The starting design is a minibinder of 87 residues that rests two helices against a STAS/SEC14 domain-containing protein from Hymenobacter. The target sequence may represent just one domain of that protein.

Target: MLDNPALLILGSTPALSVYYDAENQWLYADWQGAYKAGTAHRSAQLLVQCLQSYPCQKLLNSTLQVTSSWNGKEKWAGETLFPLLASFGIRYIACVYSKQWPARHSLDVAMEYTTQPFIVSFDDLATAYSWLQQTG

Starting design: SIAAISREMPALTQKIFKVLEREGRREDKQAAAAEAGEPGDTEESRREAREDKRLMRELLEEYRRPRERREALAARRARRRGRHPHR

This is the structural model for those sequences.
Amino acid sequence: MLDNPALLILGSTPALSVYYDAENQWLYADWQGAYKAGTAHRSAQLLVQCLQSYPCQKLLNSTLQVTSSWNGKEKWAGETLFPLLASFGIRYIACVYSKQWPARHSLDVAMEYTTQPFIVSFDDLATAYSWLQQTG
Amino acid sequence: SIAAISREMPALTQKIFKVLEREGRREDKQAAAAEAGEPGDTEESRREAREDKRLMRELLEEYRRPRERREALAARRARRRGRHPHR
Repeated sequence: MLDNPALLILGSTPALSVYYDAENQWLYADWQGAYKAGTAHRSAQLLVQCLQSYPCQKLLNSTLQVTSSWNGKEKWAGETLFPLLASFGIRYIACVYSKQWPARHSLDVAMEYTTQPFIVSFDDLATAYSWLQQTG
Repeated sequence: SIAAISREMPALTQKIFKVLEREGRREDKQAAAAEAGEPGDTEESRREAREDKRLMRELLEEYRRPRERREALAARRARRRGRHPHR
């Protein structure tokens, strides 16, 4: 998680904390922990609600603190979650890999199913952050 | 703006959320069945999952069309604005 006092916490689920970055005017999604059944749909609802309250075109999407594979939700993420975010206005996502191999693999698999929006993956948060600032 | 978002909380968003809730409940049931050593992935469950996926795709397409129409209208207005153009 970025230590930035300009970040406004918008809401959370057991798997996800969502912040608004007022300085950059984008959403920051900080995923965490081992996958637990049922939390993916609640996290998707939270993200859409945040986009409705704080419209923006950019998402900083961190899985740095994810500790497990996504337990089969890779396809759903690529075919539903990411297109859902695109439908509500997101044009660019900077994804940050976990350091844990199973979670890194899950992101790669999800990307194989994803056609929208435009997503680039990074090994560290600072690089993702800088890229997202310059994109668009 | 927040006002613009409030006007765009339509029936489509409600339908999308209901599909998400149904998918989540199905996953919960499958996880509970697995912990009990029972089959959670039945023919009926797979059929319902396919229908929810189809419905979600249709809902997202239906949401996209109104958004694209608004964007197209805004672009036309920008092209036709004559008094104080800035382009």

Every structure and binding outcome described here is predicted by computation, not measured.

On the binder's first helix, I16 lies against the target's F88. F17 meets the target's Q45, V48 and Q49, with a backbone hydrogen bond to Q45, and L20 sits on its A44 and Q45. E23 hydrogen-bonds to the target's W76. E27 reaches the target's loops, where it rests on A37, hydrogen-bonds to Y35 and the G38 backbone, and forms a salt bridge with K73.

On the second helix, K53 pairs with the target's E79 while sitting near its like-charged K75. M56 covers the target's T80, L60 its P83 and L84, and Y63 its S87 and F88. R67 hydrogen-bonds to the target's S87 backbone.

Each round swaps binder residues in the working design, the best so far, and is judged against it.

Round 1. What does R25E, a charge reversal on the first helix, do?

Prediction: By the model, the chance of binding is about the same. Neither side chain keeps up a contact with the target, which probably explains why the charge matters little. The swap is not kept.

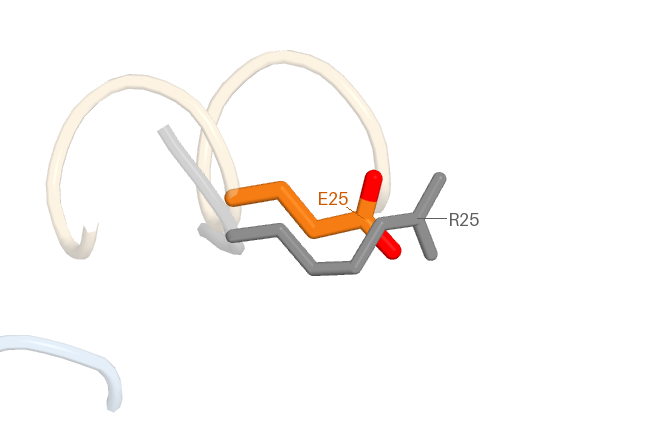
R25E, with no target residue near enough to draw; close-ups show old side chains in gray, new ones in orange and target residues in blue. Dashes in these pictures mark polar contacts in a single prediction; the description keeps to bonds found in a majority of the models.

Round 2. How does the opposite reversal, E27R, fare?

Prediction: It makes a far poorer predicted binder and is dropped. Arginine touches the target's K73 and hydrogen-bonds to its G72 backbone, but loses the salt bridge and the bonds to Y35 and G38. The binder's D28 settles onto the target's A37. Placing a positive charge beside a lysine, where an acid had been, is the likely problem.

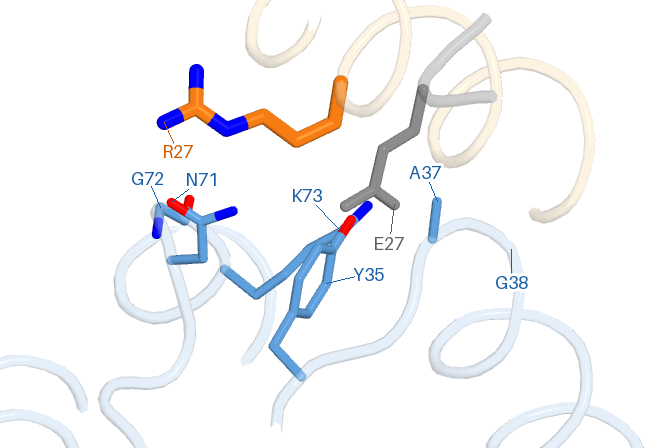
E27R among the target's Y35, A37, G38, G72 and K73.

Round 3. What happens with E27R+D28N+A31V?

Prediction: Binding becomes much less likely, by the model, so the starting design stays. R27 now hydrogen-bonds to the target's Y35 and N71 backbone. N28 only grazes the target's A37 and G38, as aspartate did, and V31 sits more firmly on A37 than alanine. These contacts apparently cannot replace the acid's pairing with the target's K73.

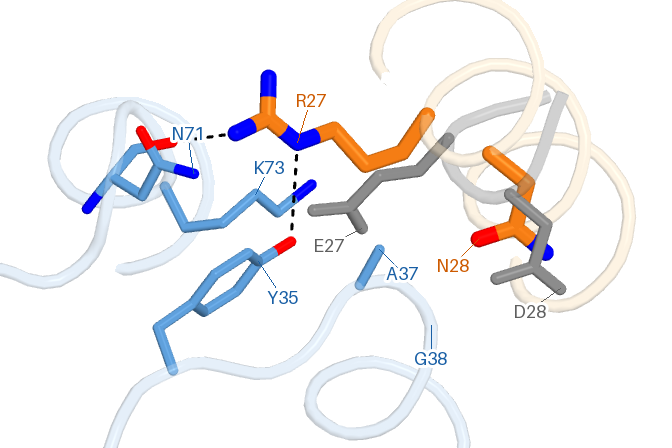
E27R and D28N near the target's Y35, A37, G38, N71 and K73.

Round 4. Where does I16W+E27D+L60Y lead?

Prediction: To a much poorer predicted binder, which is discarded. The model cannot place it reliably, so its contacts are unknown. Large rings replace the aliphatic side chains facing the target's F88, P83 and L84, while the acid beside its K73 gets shorter. Crowding is plausible, but no swap can be singled out.

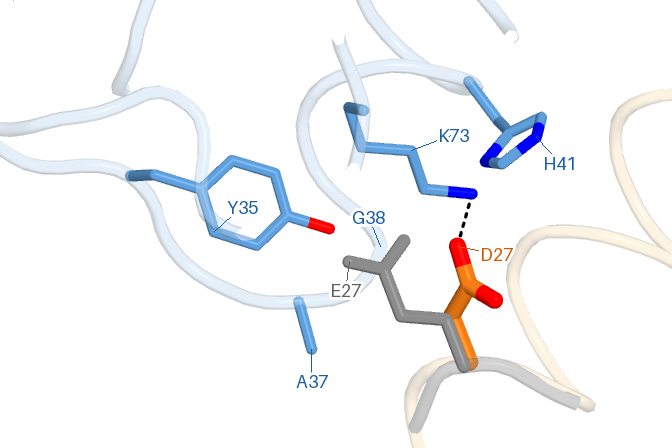
E27D beside the target's Y35, A37, G38, H41 and K73.

Round 5. What is the effect of E23L alone?

Prediction: The modelled likelihood of binding falls sharply, and no trustworthy pose emerges. Leucine cannot accept the hydrogen bond that glutamate takes from the target's W76, which suggests that this spot needs a polar partner. E23 stays.

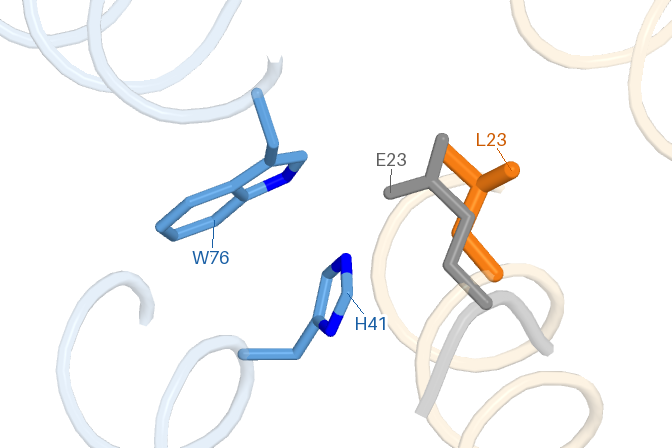
E23L with the target's H41 and W76.

Round 6. How does I16H+E21T+E27K compare?

Prediction: This is a far poorer predicted binder, with an uncertain placement, and is set aside. Lysine at 27 would bring a positive charge to the target's K73, echoing round 2. Histidine also makes the contact with the target's F88 more polar, and threonine replaces a glutamate that merely brushed its H41 and Q45. Their shares cannot be separated.

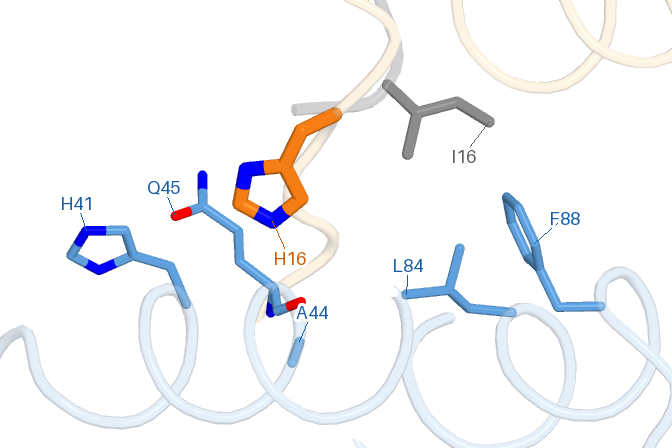
I16H, with the variant laid onto the earlier design's pose, near the target's A44, Q45, L84 and F88.

Round 7. What follows from M9Y+E23V+R67Y?

Prediction: The model finds the design far less likely to bind and settles on no dependable pose. M9 had no lasting target contact, while R67 bonded to the target's S87 backbone. Valine at 23, like leucine, cannot hydrogen-bond to the target's W76, and that may be enough to explain the result. Nothing is kept.

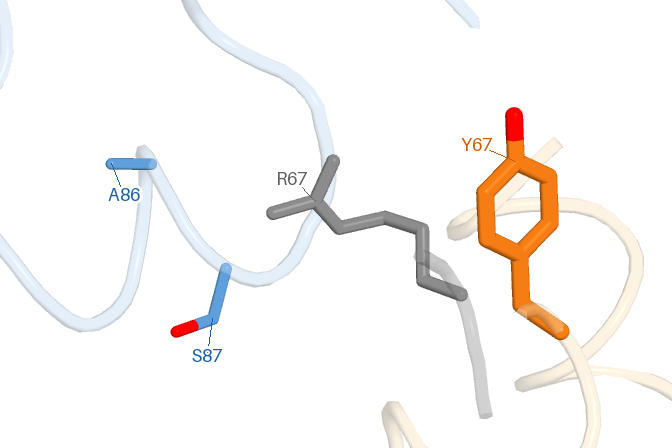
R67Y next to the target's A86 and S87.

Round 8. What does A31R+L60K+Y63K do?

Prediction: It gives a poorer predicted binder and is not adopted. R31 finds the target's N71 backbone, K60 lies across its P83, L84 and S87, and K63 keeps F88 but loses S87. Elsewhere, the binder's I5, I16 and R67 gain contact with the target's Q49, L84 and G89, respectively. Added contacts need not help: laying charged lysines on a largely nonpolar patch may cost more than they return.

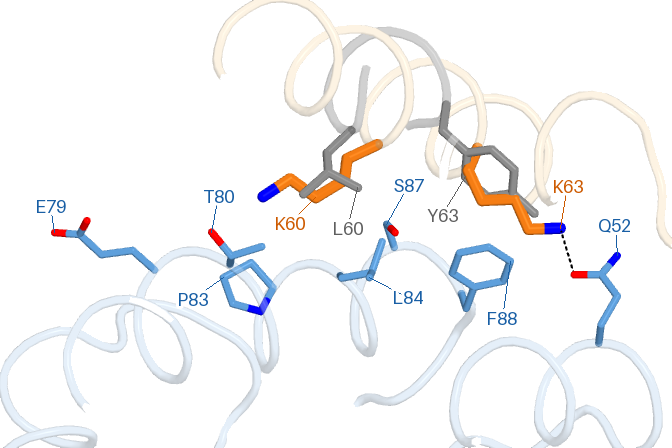
L60K and Y63K by the target's P83, L84, S87 and F88.

Round 9. How does F17K+E23F+E27P turn out?

Prediction: It is much less likely to bind, by the model, which offers no reliable pose. The swaps remove the ring lying on the target's Q45, V48 and Q49, along with the acids serving its W76 and K73. Proline may also distort the binder's helix. Any of these could contribute, and the working design is unchanged.

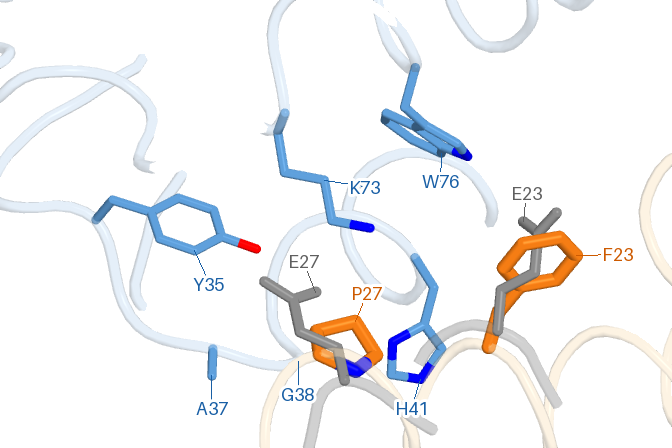
E27P and E23F, with the variant laid onto the earlier design's pose, near the target's Y35, H41, K73 and W76.

Round 10. What comes of I5V+E27D+Y63H?

Prediction: A better predicted binder, which becomes the working design. D27 retains the hydrogen bond to the target's Y35, the contact with A37 and the salt bridge with K73. H63 stays against the target's F88 and bonds to its S87 backbone, while the binder's R67 loses that bond in this structure. Position 5 has no stable contact before or after.

Histidine's ability both to pack and to donate a hydrogen bond may suit this spot, though the gain belongs to the set. The result also suggests that E27D was not the main trouble in round 4.

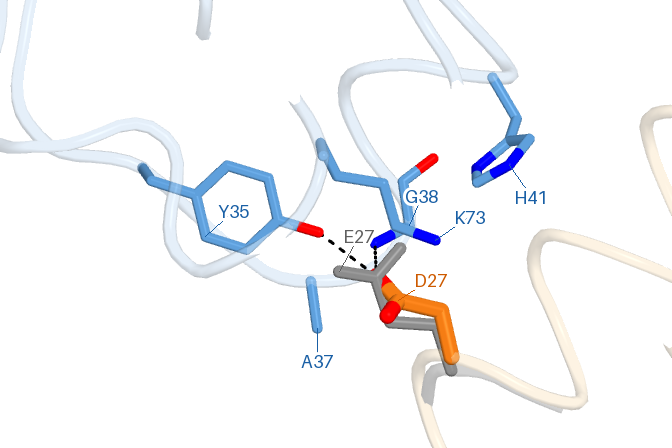
E27D with the target's Y35, A37, G38, H41 and K73.

Round 11. What does lengthening an acid with D28E do?

Prediction: The design is more likely to bind, by the model, and the swap is carried forward. Aspartate scarcely reached the target's A37 and G38. Glutamate rests on both and forms a salt bridge with its R42, so the extra methylene seems to supply the necessary reach. The binder's T13 also gains a hydrogen bond to the target's Q52, and D27 now touches its H41.

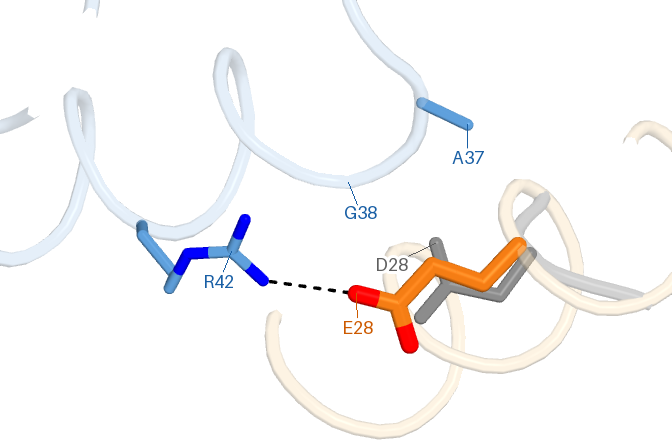
D28E beside the target's A37, G38 and R42.

Round 12. How does E23Q+D27F+R64L fare?

Prediction: The result is a far poorer predicted binder and is rejected. Q23 keeps the bond to the target's W76 but loses contact with H41, and L64 touches the target's S87 as arginine did. F27 lies against the target's H41, K73 and W76, giving up the salt bridge and the bonds to Y35 and G38. Losing that polar network is the likeliest cause, though neutralizing position 23 may contribute.

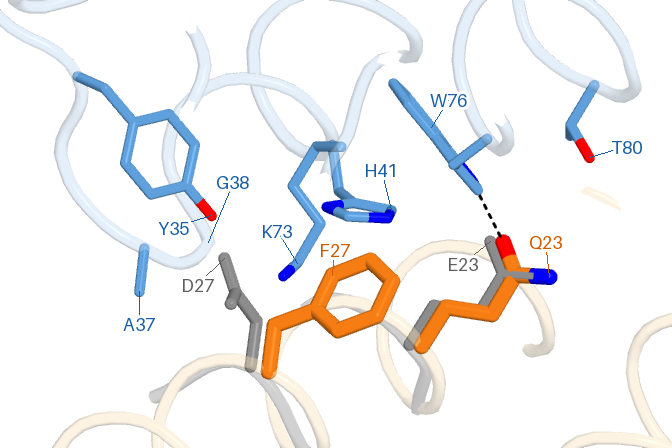
D27F and E23Q among the target's Y35, G38, H41, K73 and W76.

Round 13. What about I16N+F17V+M56Q?

Prediction: By the model, binding is far less likely, and the swaps are dropped. N16 touches the target's L84 instead of F88. V17 holds on to its Q45 but no longer reaches V48 or Q49, and Q56 hardly meets its T80. The binder's K53 also loses its salt bridge with the target's E79. Smaller or more polar side chains appear to loosen the packing along both helices.

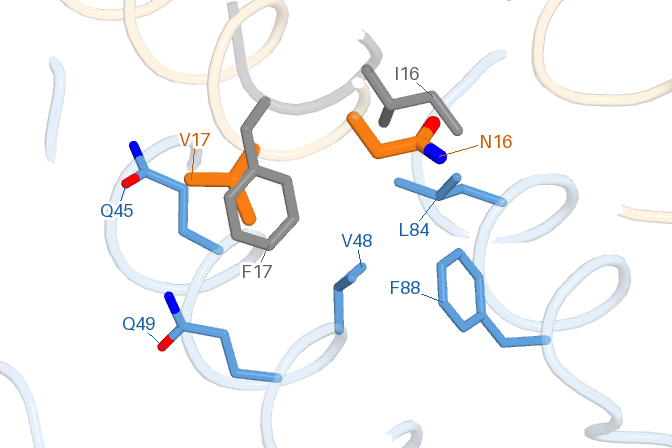
F17V and I16N facing the target's Q45, V48, Q49, L84 and F88.

Round 14. What is the effect of P10A+E43P+R67F?

Prediction: Together they make a better predicted binder, and all are kept. R67, seen bonding to the target's S87 backbone again in the working design, gives way to a ring that lies on its F88 and G89. A10 loses proline's faint contact with the target's Q52, and position 43 stays clear of the target. The hydrogen bonds from the binder's T13 and F17 to the target's Q52 and Q45 disappear.

Aromatic packing is an appealing explanation, but moving prolines could also affect the binder's helices, so F67 cannot take sole credit.

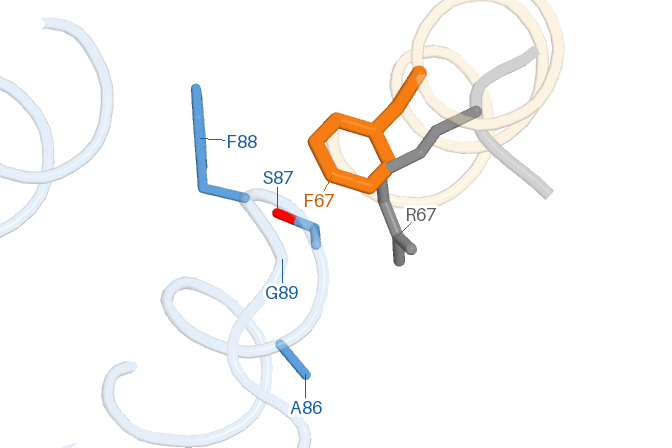
R67F by the target's A86, S87, F88 and G89.

Round 15. Where does L20A+L60V+F67I lead?

Prediction: The modelled chance of binding drops steeply, and the working design stands. A20 leaves the target's A44, Q45 and L84 and only skims H41. V60 leaves its P83, L84 and S87 and only skims T80, while I67 meets S87 instead of F88 and G89. The binder's I16, E23 and D27 also lose their links to the target's F88, W76 and Y35, respectively. Trimming these side chains together seems to unseat the binder.

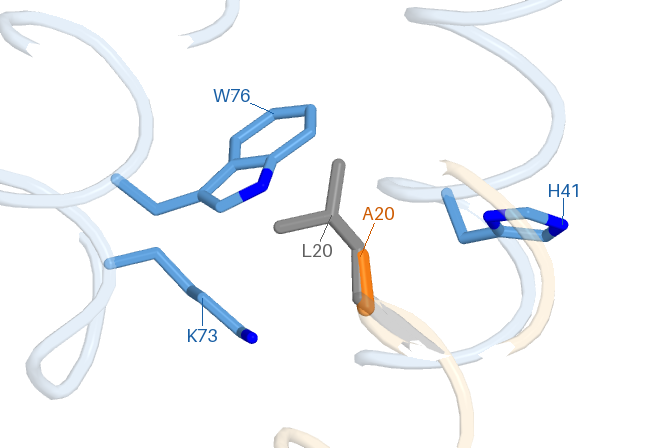
L20A, with the old binder laid onto the new pose, near the target's H41, K73 and W76.

Round 16. What does L60V do by itself?

Prediction: The design is about as likely to bind as before, by the model, and L60 is retained. Valine still covers the target's P83 and L84. It loses S87, which the binder's H63 now packs against, and the binder's I16 gains the target's L84. Round 15's decline therefore probably involved L20A, F67I or the combination.

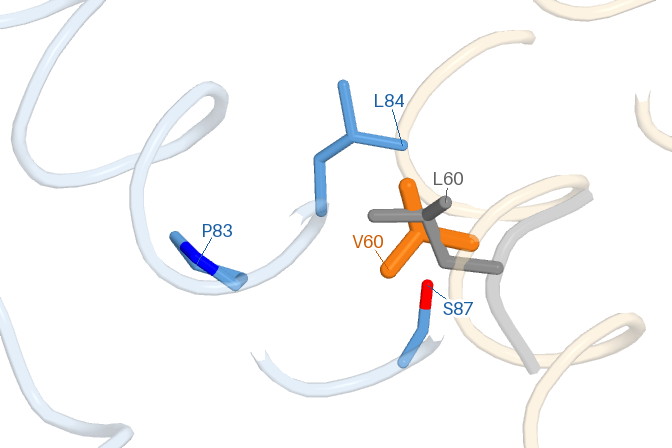
L60V against the target's P83, L84 and S87.

Round 17. How does E21R+L60V+R69E compare?

Prediction: It is an essentially equal predicted binder and is not taken up. V60 again sits on the target's P83 and L84, with the binder's I16 also reaching L84. R21 only brushes the target's Q45, like the glutamate before it, and position 69 makes no persistent contact. Charge seems to matter little at these peripheral sites.

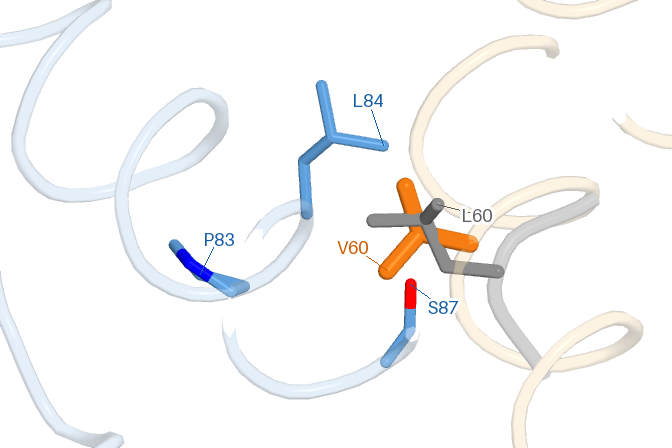
L60V alongside the target's P83, L84 and S87.

The best design overall comes from round 14 and carries I5V+P10A+E27D+D28E+E43P+Y63H+R67F. It is a far better predicted binder than the start, and its interface is modelled with confidence.

Final design: SIAAVSREMAALTQKIFKVLEREGRRDEKQAAAAEAGEPGDTPESRREAREDKRLMRELLEEHRRPFERREALAARRARRRGRHPHR

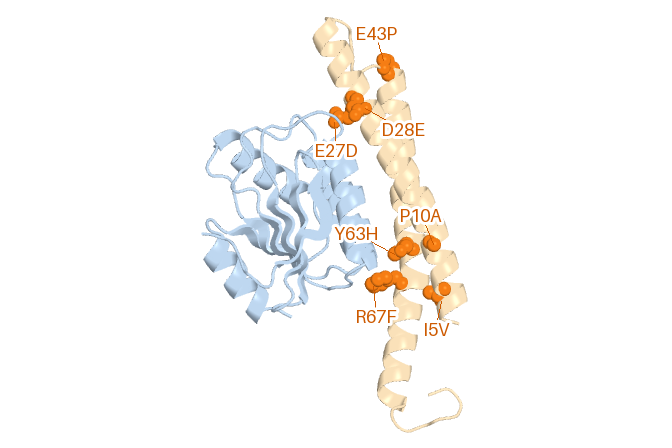
The whole final complex, with the target in pale blue, the binder in pale orange and side chains that differ from the start as orange spheres.

Against this target, the predictions favor a cluster of acids on the binder's first helix: glutamate at 23 for the target's W76, aspartate or glutamate at 27 for its Y35, G38 and K73, and the longer glutamate at 28 to reach its R42. Each of these positions has support from a single swap.

They also favor nonpolar packing beside that cluster, with the binder's I16 on the target's F88, F17 on its Q45, V48 and Q49, L20 on its A44, Q45 and L84, and M56 on its T80. Leucine or valine serves at 60, over the target's P83 and L84. The binder's H63 and F67 meet the target's S87 to G89 stretch. Apart from valine at 60, these preferences rest on combined swaps and are less certain.

The predictions argue against a positive charge at 27 or a hydrophobic residue at 23. More tentatively, they disfavor any other loss of the acid at 27, lysines at 60 and 63, and shrinking several packing residues at once.